The target was VapC, a bacterial ribonuclease of the kind found in toxin–antitoxin systems. Its site combined a hydrophobic helical surface with arginine-bearing segments near both ends of the chain.

Target sequence: MAVRSALSRFLRRHRVFAADTMVFIYHLQEHPRYSAATQVLLAAWEGGSHRGVASVISLAEVLVKPLRDGNAGAAEDYRRLLTTFPNLRLLEVNQSIAEAAAQLRAAYGLPMPDMIQAATAVAAGATGFVTNDPAFRRVEGLEVLILDDVIQPRR

Starting minibinder, 91 residues: MTEKEKRLEKKFRKIWNQLLEAVKKGDHELYMKIARKNFGPEMVKKMEELYDLLLTEYEEDGGEFDDLFLDIAFNQYFDRYLEDVERRARQ

This is the structural model for those sequences.
Amino acid sequence: MAVRSALSRFLRRHRVFAADTMVFIYHLQEHPRYSAATQVLLAAWEGGSHRGVASVISLAEVLVKPLRDGNAGAAEDYRRLLTTFPNLRLLEVNQSIAEAAAQLRAAYGLPMPDMIQAATAVAAGATGFVTNDPAFRRVEGLEVLILDDVIQPRR
Amino acid sequence: MTEKEKRLEKKFRKIWNQLLEAVKKGDHELYMKIARKNFGPEMVKKMEELYDLLLTEYEEDGGEFDDLFLDIAFNQYFDRYLEDVERRARQ
Repeated sequence: MAVRSALSRFLRRHRVFAADTMVFIYHLQEHPRYSAATQVLLAAWEGGSHRGVASVISLAEVLVKPLRDGNAGAAEDYRRLLTTFPNLRLLEVNQSIAEAAAQLRAAYGLPMPDMIQAATAVAAGATGFVTNDPAFRRVEGLEVLILDDVIQPRR
Repeated sequence: MTEKEKRLEKKFRKIWNQLLEAVKKGDHELYMKIARKNFGPEMVKKMEELYDLLLTEYEEDGGEFDDLFLDIAFNQYFDRYLEDVERRARQ
């Protein structure tokens, strides 16, 4: 069996994958630890080898800080990223997704915004889900990639 | 792609291969020396942030780089290189 890293295996197994809000925040803020990984993940969407999924909840969450800070330029940049990124579907929360999120919350007890994001991924046909919260591993139907598992400290 | 971009892609590919060879050796100091020689400071920072990912990929793939990963990463960082070249030309 060929040995594969978590990231390489994820990319080969999941041609449609979703990301939670923190992935977009790390990417937008150019987080020094995580942004190399988020650049590759989003480049997979941008180049067309993969398709991306996100919930409209992530748009709301990324906008909070620039709006609080009165930074209209950053707010517009963040909105454009999520609404115009090539091969990224940004889904609204409809009744079917809301009911699926309720079922996930009943089963796993995770916060409702997290369950909406997981339900959105499943509804859109994603099989992979990128996050940095290991609690998502409990959600059946999605293979979870944890960003902390992707990057080893420099030696 | 323009003829200038083709020449820049060949140049970047050579640098990229040198960077990958340093990663295979686990030689962070050599990697950074190559990066500082070839890139402006903003690109050097991006290449430093990439080192840990490349090393993890190499080691966890059994001493090889996955070609799907490398293709995605190369194209992403080549786009950053084009920006770096333009930025340095304006300074």

Every structure and outcome described here was predicted by computation, and none was checked by experiment.

In the starting complex, the binder's third helix stretched from the target's Glu30 and Pro32 to its Arg4 and Ser5, also meeting its C-terminal Gln152 and Arg154. The fourth helix covered the target's Leu7, Leu11, Val40, Ala43 and Ala44. Each mutant was made from, and compared with, the reference: the best design so far, initially the starting sequence.

Q76T left the modelled interface essentially unchanged. On the binder's fourth helix, Gln76 had hydrogen-bonded to the target's Gln39 and rested against its Ala43. The shorter threonine kept only the Ala43 contact, suggesting that the hydrogen bond contributed little. The mutation was not kept.

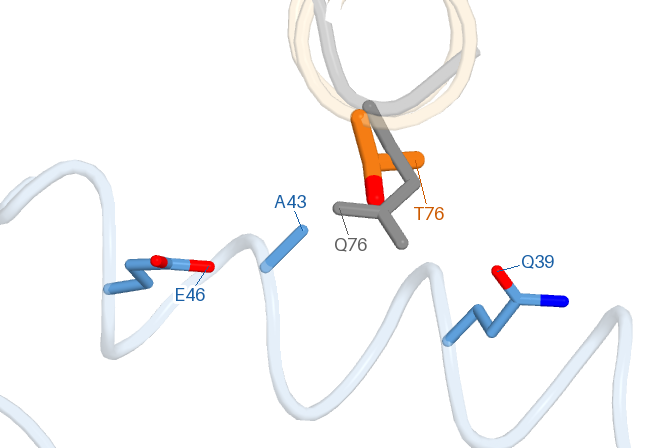
Q76T beside target Gln39, Ala43 and Glu46, with the old side chain gray, the new one orange and target residues blue. The close-ups each come from a single predicted structure, whose polar contacts are dashed; a bond that most other predictions lack is treated as absent in the text.

With E48D+L68E, the modelled interface improved, and this mutant became the reference. Asp48, on the third helix, preserved the salt bridge to the target's Arg154 and added a backbone hydrogen bond to it. On the fourth helix, Leu68 had lain against the target's Leu11 and Arg12, whereas Glu68 formed salt bridges with its Arg12 and Arg15. Both acids plausibly suited their basic surroundings, but their contributions could not be separated.

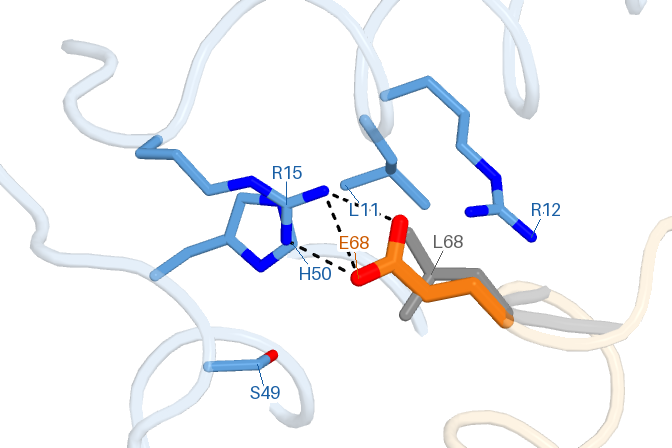
L68E among target Leu11, Arg12, Arg15, Ser49 and His50.

Q76L made no appreciable difference to the modelled interface and was set aside. Leucine exchanged the hydrogen bond to target Gln39 for nonpolar contact extending to target Val40. The binder's Arg80 also replaced its Tyr77 as a hydrogen-bond partner of Gln39, so gains and losses may have balanced.

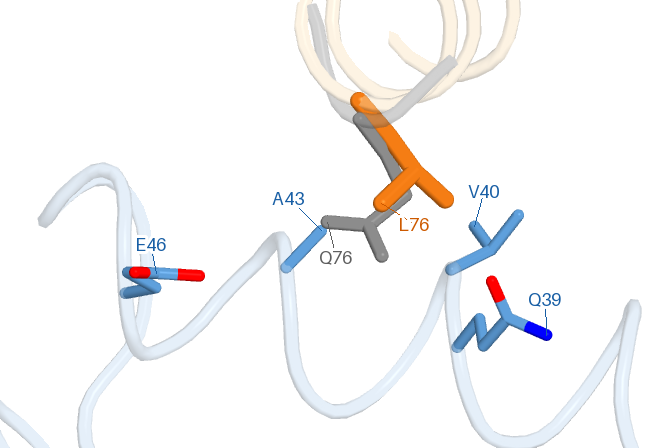
Q76L with target Gln39, Val40, Ala43 and Glu46.

The modelled interface deteriorated sharply with L53V. From the third helix, Leu53 had reached the target's Leu7, Ala36 and Ile151, while valine met only its Ala36 and Ala37. The binder's His28 also lost its hold on target Arg154. Leucine's extra length appeared necessary to span this hydrophobic patch, and it was retained.

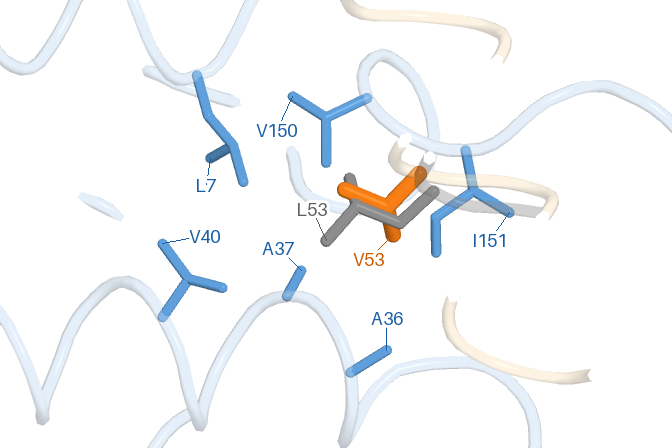
L53V amid target Leu7, Ala36, Ala37, Val40, Val150 and Ile151.

T56S+E68F caused the modelled interface to deteriorate. Thr56, on the third helix, had touched target Gln152 and hydrogen-bonded to its backbone; serine bonded to the backbone of target Val150 instead. Phe68 spread across the target's Leu11, Arg12, Arg15, Ser49 and His50 but gave up the salt bridges. Either mutation could have been responsible, and neither was carried forward.

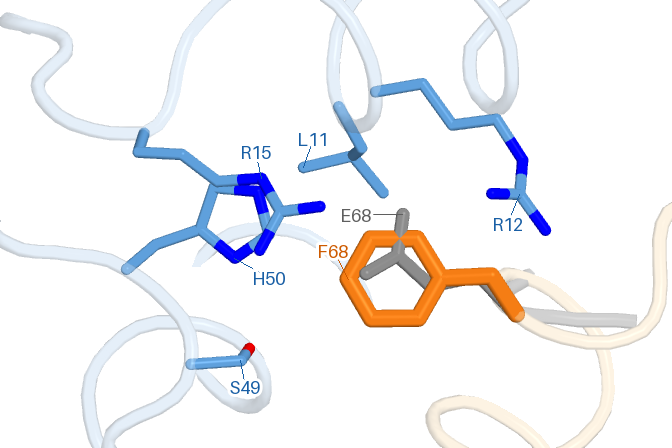
E68F with target Leu11, Arg12, Arg15, Ser49 and His50.

E49F improved the modelled interface and entered the reference. Both glutamate and phenylalanine at this third-helix position leaned on the target's Pro32. Aromatic rings often stack well against proline, which may explain the gain, as may the removal of an acid near target Glu30.

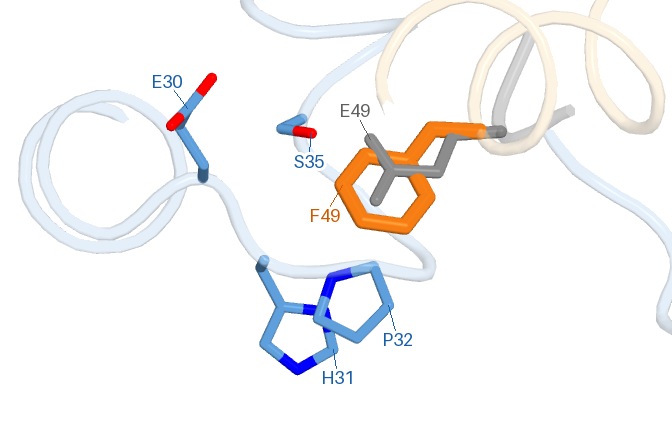
E49F beside target Glu30, His31, Pro32 and Ser35.

After I72V, the modelled interface deteriorated severely. Valine still met the target's Val40, Ala43 and Ala44 from the fourth helix, just as Ile72 had, so the contacts did not explain the result. A looser fit from the missing carbon was one possibility. Isoleucine stayed.

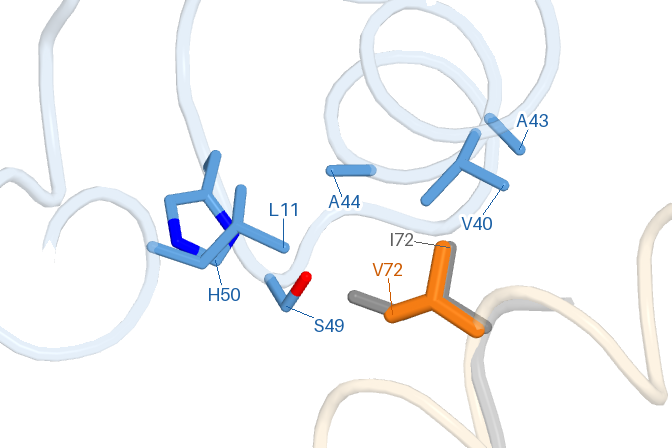
I72V among target Leu11, Val40, Ala43, Ala44, Ser49 and His50.

E68W produced a large deterioration in the modelled interface and was dropped. In the current reference, the binder's Glu68 formed a salt bridge with target Arg15; tryptophan instead lay against the target's Leu11, Arg12 and His50. Together with the leucine and phenylalanine variants, this suggested that the basic edge of the site preferred an acid to hydrophobic bulk.

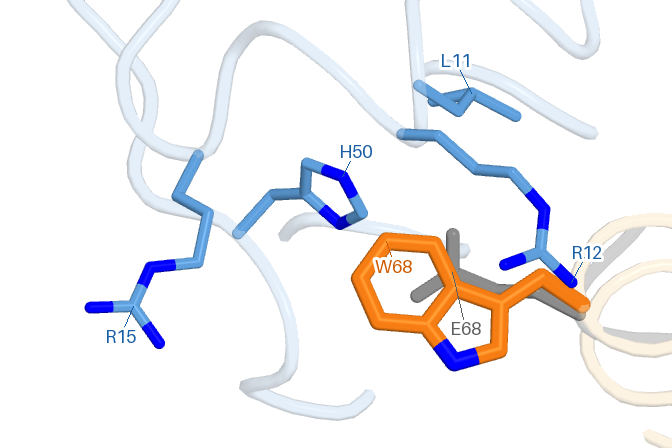
E68W next to target Leu11, Arg12, Arg15 and His50.

With F49R, the modelled interface deteriorated. Arginine maintained contact with target Pro32 and added a salt bridge to target Glu30, while the hydrogen bond to target Gln39 passed from the binder's Gln76 to its Tyr77. The new charge pair apparently did not make up for an aromatic ring against proline, and Phe49 remained.

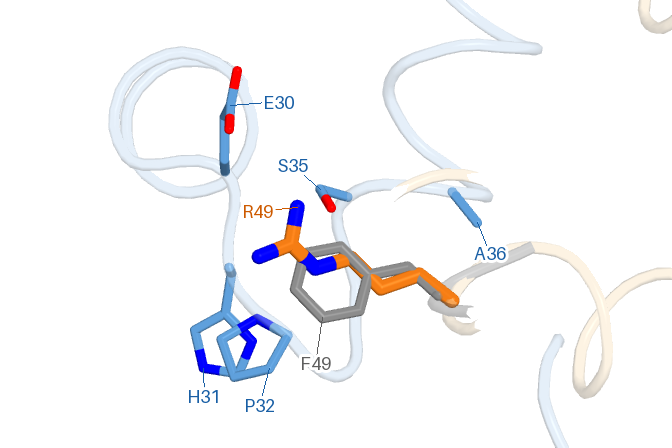
F49R with target Glu30, His31, Pro32, Ser35 and Ala36.

F69Y made the modelled interface deteriorate drastically and was rejected. Phe69, on the fourth helix, had nestled against the target's Leu7 and Val40. The mutant could not be placed reliably on the target, so its contacts were unknown, but burying a hydroxyl among these nonpolar side chains would probably be costly.

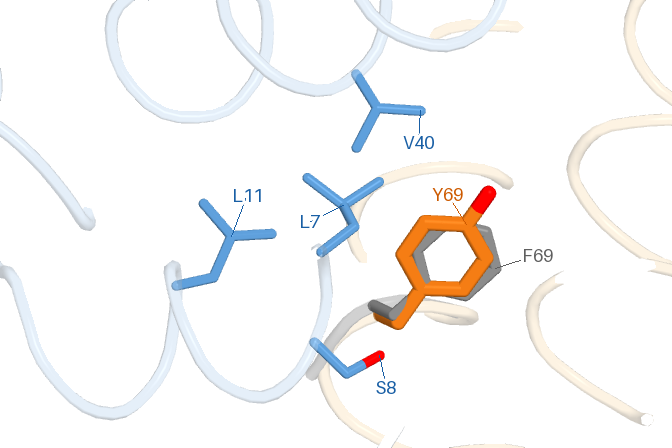
F69Y laid onto the reference pose, with target Leu7, Ser8, Leu11 and Val40.

The modelled interface deteriorated greatly under D66K, which was also discarded. In the loop before the fourth helix, Asp66 had touched target Ser8 and formed a salt bridge with target Arg12. No dependable arrangement emerged for the lysine mutant. Reversing the charge presumably turned attraction to this arginine-rich stretch into repulsion.

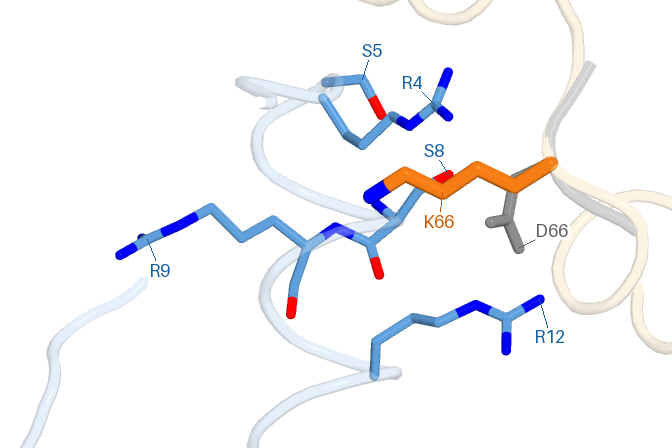
D66K superimposed on the reference pose, with target Arg4, Ser5, Ser8, Arg9 and Arg12.

E64Q neither improved nor weakened the modelled interface noticeably, so the reference stood. Glu64, in the same binder loop, had no persistent target partner, and glutamine only grazed the target's Ala2. Charge seemed to matter little at this peripheral position.

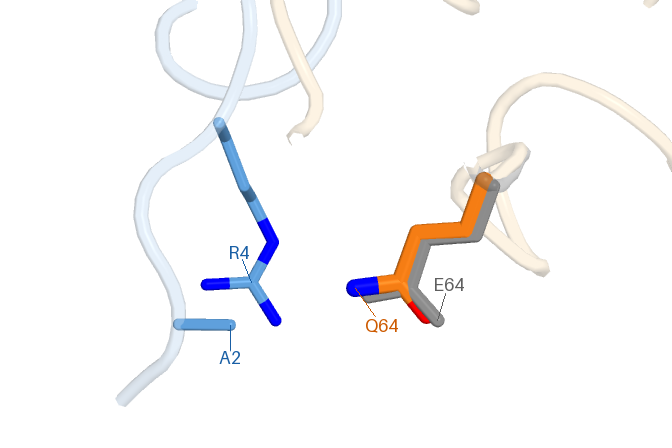
E64Q near target Ala2 and Arg4.

D52Y led to a steep deterioration of the modelled interface. Asp52, on the third helix, had sat against target Arg154 and formed a salt bridge with it. The tyrosine mutant's placement was too uncertain to interpret; lost charge pairing and crowding of the target's tail were both plausible causes. Aspartate was kept.

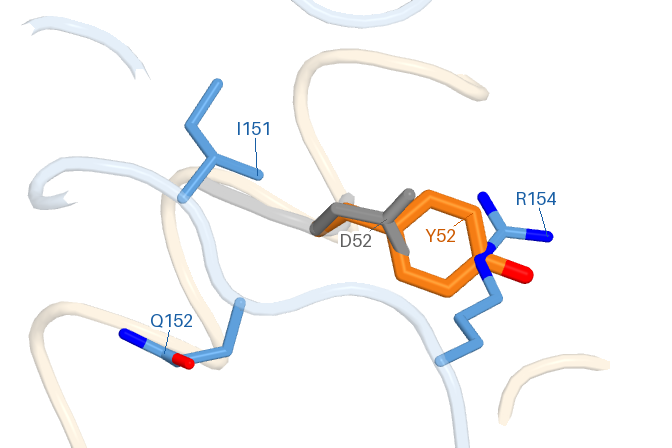
D52Y overlaid on the reference pose, with target Ile151, Gln152 and Arg154.

With Q76D, the modelled interface held about level, and the reference was unchanged. Aspartate reproduced glutamine's hydrogen bond to target Gln39 and its contact with target Ala43, although it brought a like charge near target Glu46. Having also accepted threonine and leucine, this position appeared broadly tolerant.

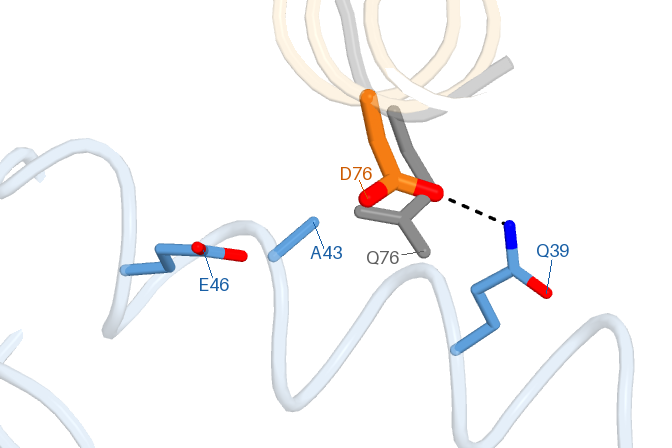
Q76D beside target Gln39, Ala43 and Glu46.

I72A caused the modelled interface to deteriorate heavily and was not adopted. Where Ile72 had fitted against the target's Val40, Ala43 and Ala44, alanine scarcely reached the first two. The binder's Asp79 also came near the like-charged target Glu46. Read alongside the valine mutant, this implied that the patch needed isoleucine's full volume.

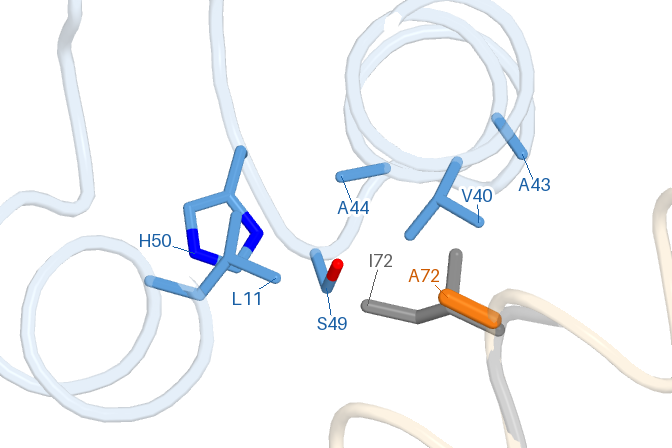
I72A among target Leu11, Val40, Ala43, Ala44, Ser49 and His50.

Following A73K, the modelled interface deteriorated sharply. Ala73, on the fourth helix, had only brushed target Val40, yet the lysine mutant yielded no trustworthy complex. The alanine probably occupied a tight, nonpolar space with no room for a long charged side chain, and it stayed in place.

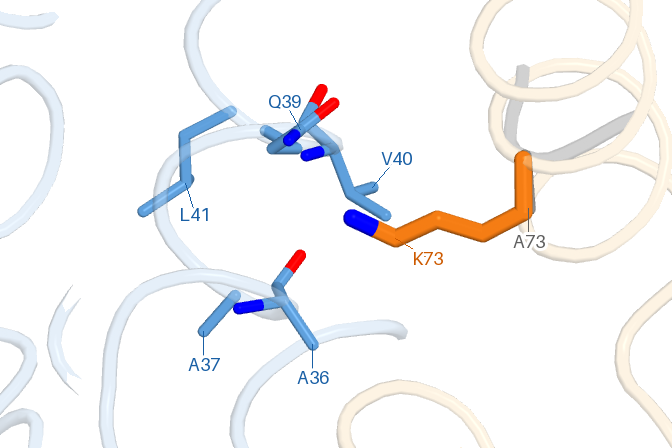
A73K laid onto the reference pose, with target Ala36, Ala37, Gln39, Val40 and Leu41.

D61G improved the modelled interface and was carried forward. At the end of the third helix, Asp61 had rested against target Arg4 and hydrogen-bonded to the backbone of target Ser5. Glycine made only faint contact with the target's Val3, Arg4 and Ser5, so the contacts did not account for the gain. Its backbone freedom may have eased the turn out of the helix.

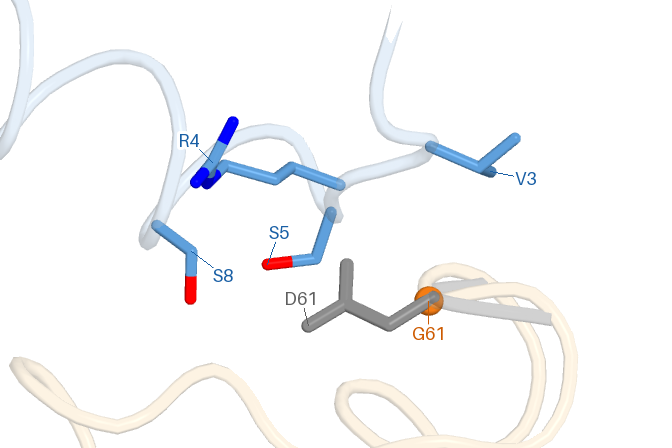
D61G near target Val3, Arg4, Ser5 and Ser8.

That mutant was the best design overall, carrying E48D+E49F+D61G+L68E. Its modelled interface was greatly improved over the start and was predicted with confidence.

Final sequence: MTEKEKRLEKKFRKIWNQLLEAVKKGDHELYMKIARKNFGPEMVKKMDFLYDLLLTEYEEGGGEFDDEFLDIAFNQYFDRYLEDVERRARQ

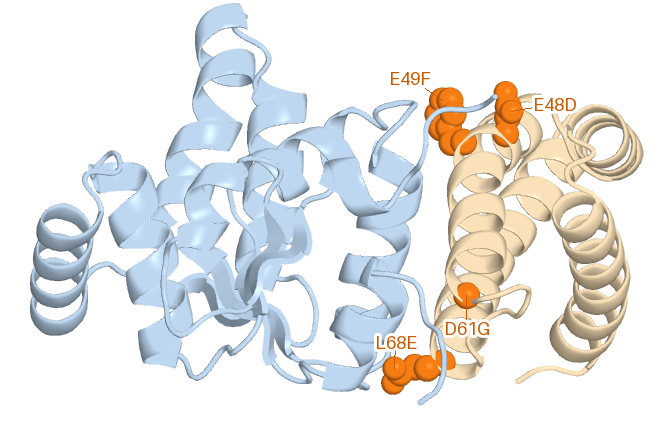
The final complex, with the target pale blue, the binder pale orange and side chains that differ from the start as orange spheres.

For this target, the predictions favored a closely fitted hydrophobic center flanked by acids. The binder's Leu53, Phe69 and Ile72 carried that center, covering the target's Leu7, Ala36, Val40, Ala43, Ala44 and Ile151, with a small Ala73 alongside. An aromatic ring at binder position 49 suited target Pro32 better than either charged residue tried. On the flanks, the models favored binder Asp52 against target Arg154 and binder Asp66 against target Arg4 and Arg12. The binder's Asp48 and Glu68 were favored as a pair, although Glu68 showed no steady contact in the final complex. Glycine was preferred to aspartate at binder position 61, while positions 64 and 76 tolerated the mutations tried. The predictions argued against shortening the binder's Leu53 or Ile72, adding a hydroxyl to Phe69, replacing the acids at 52 or 68 with bulky aromatics, and placing lysine at 66 or 73.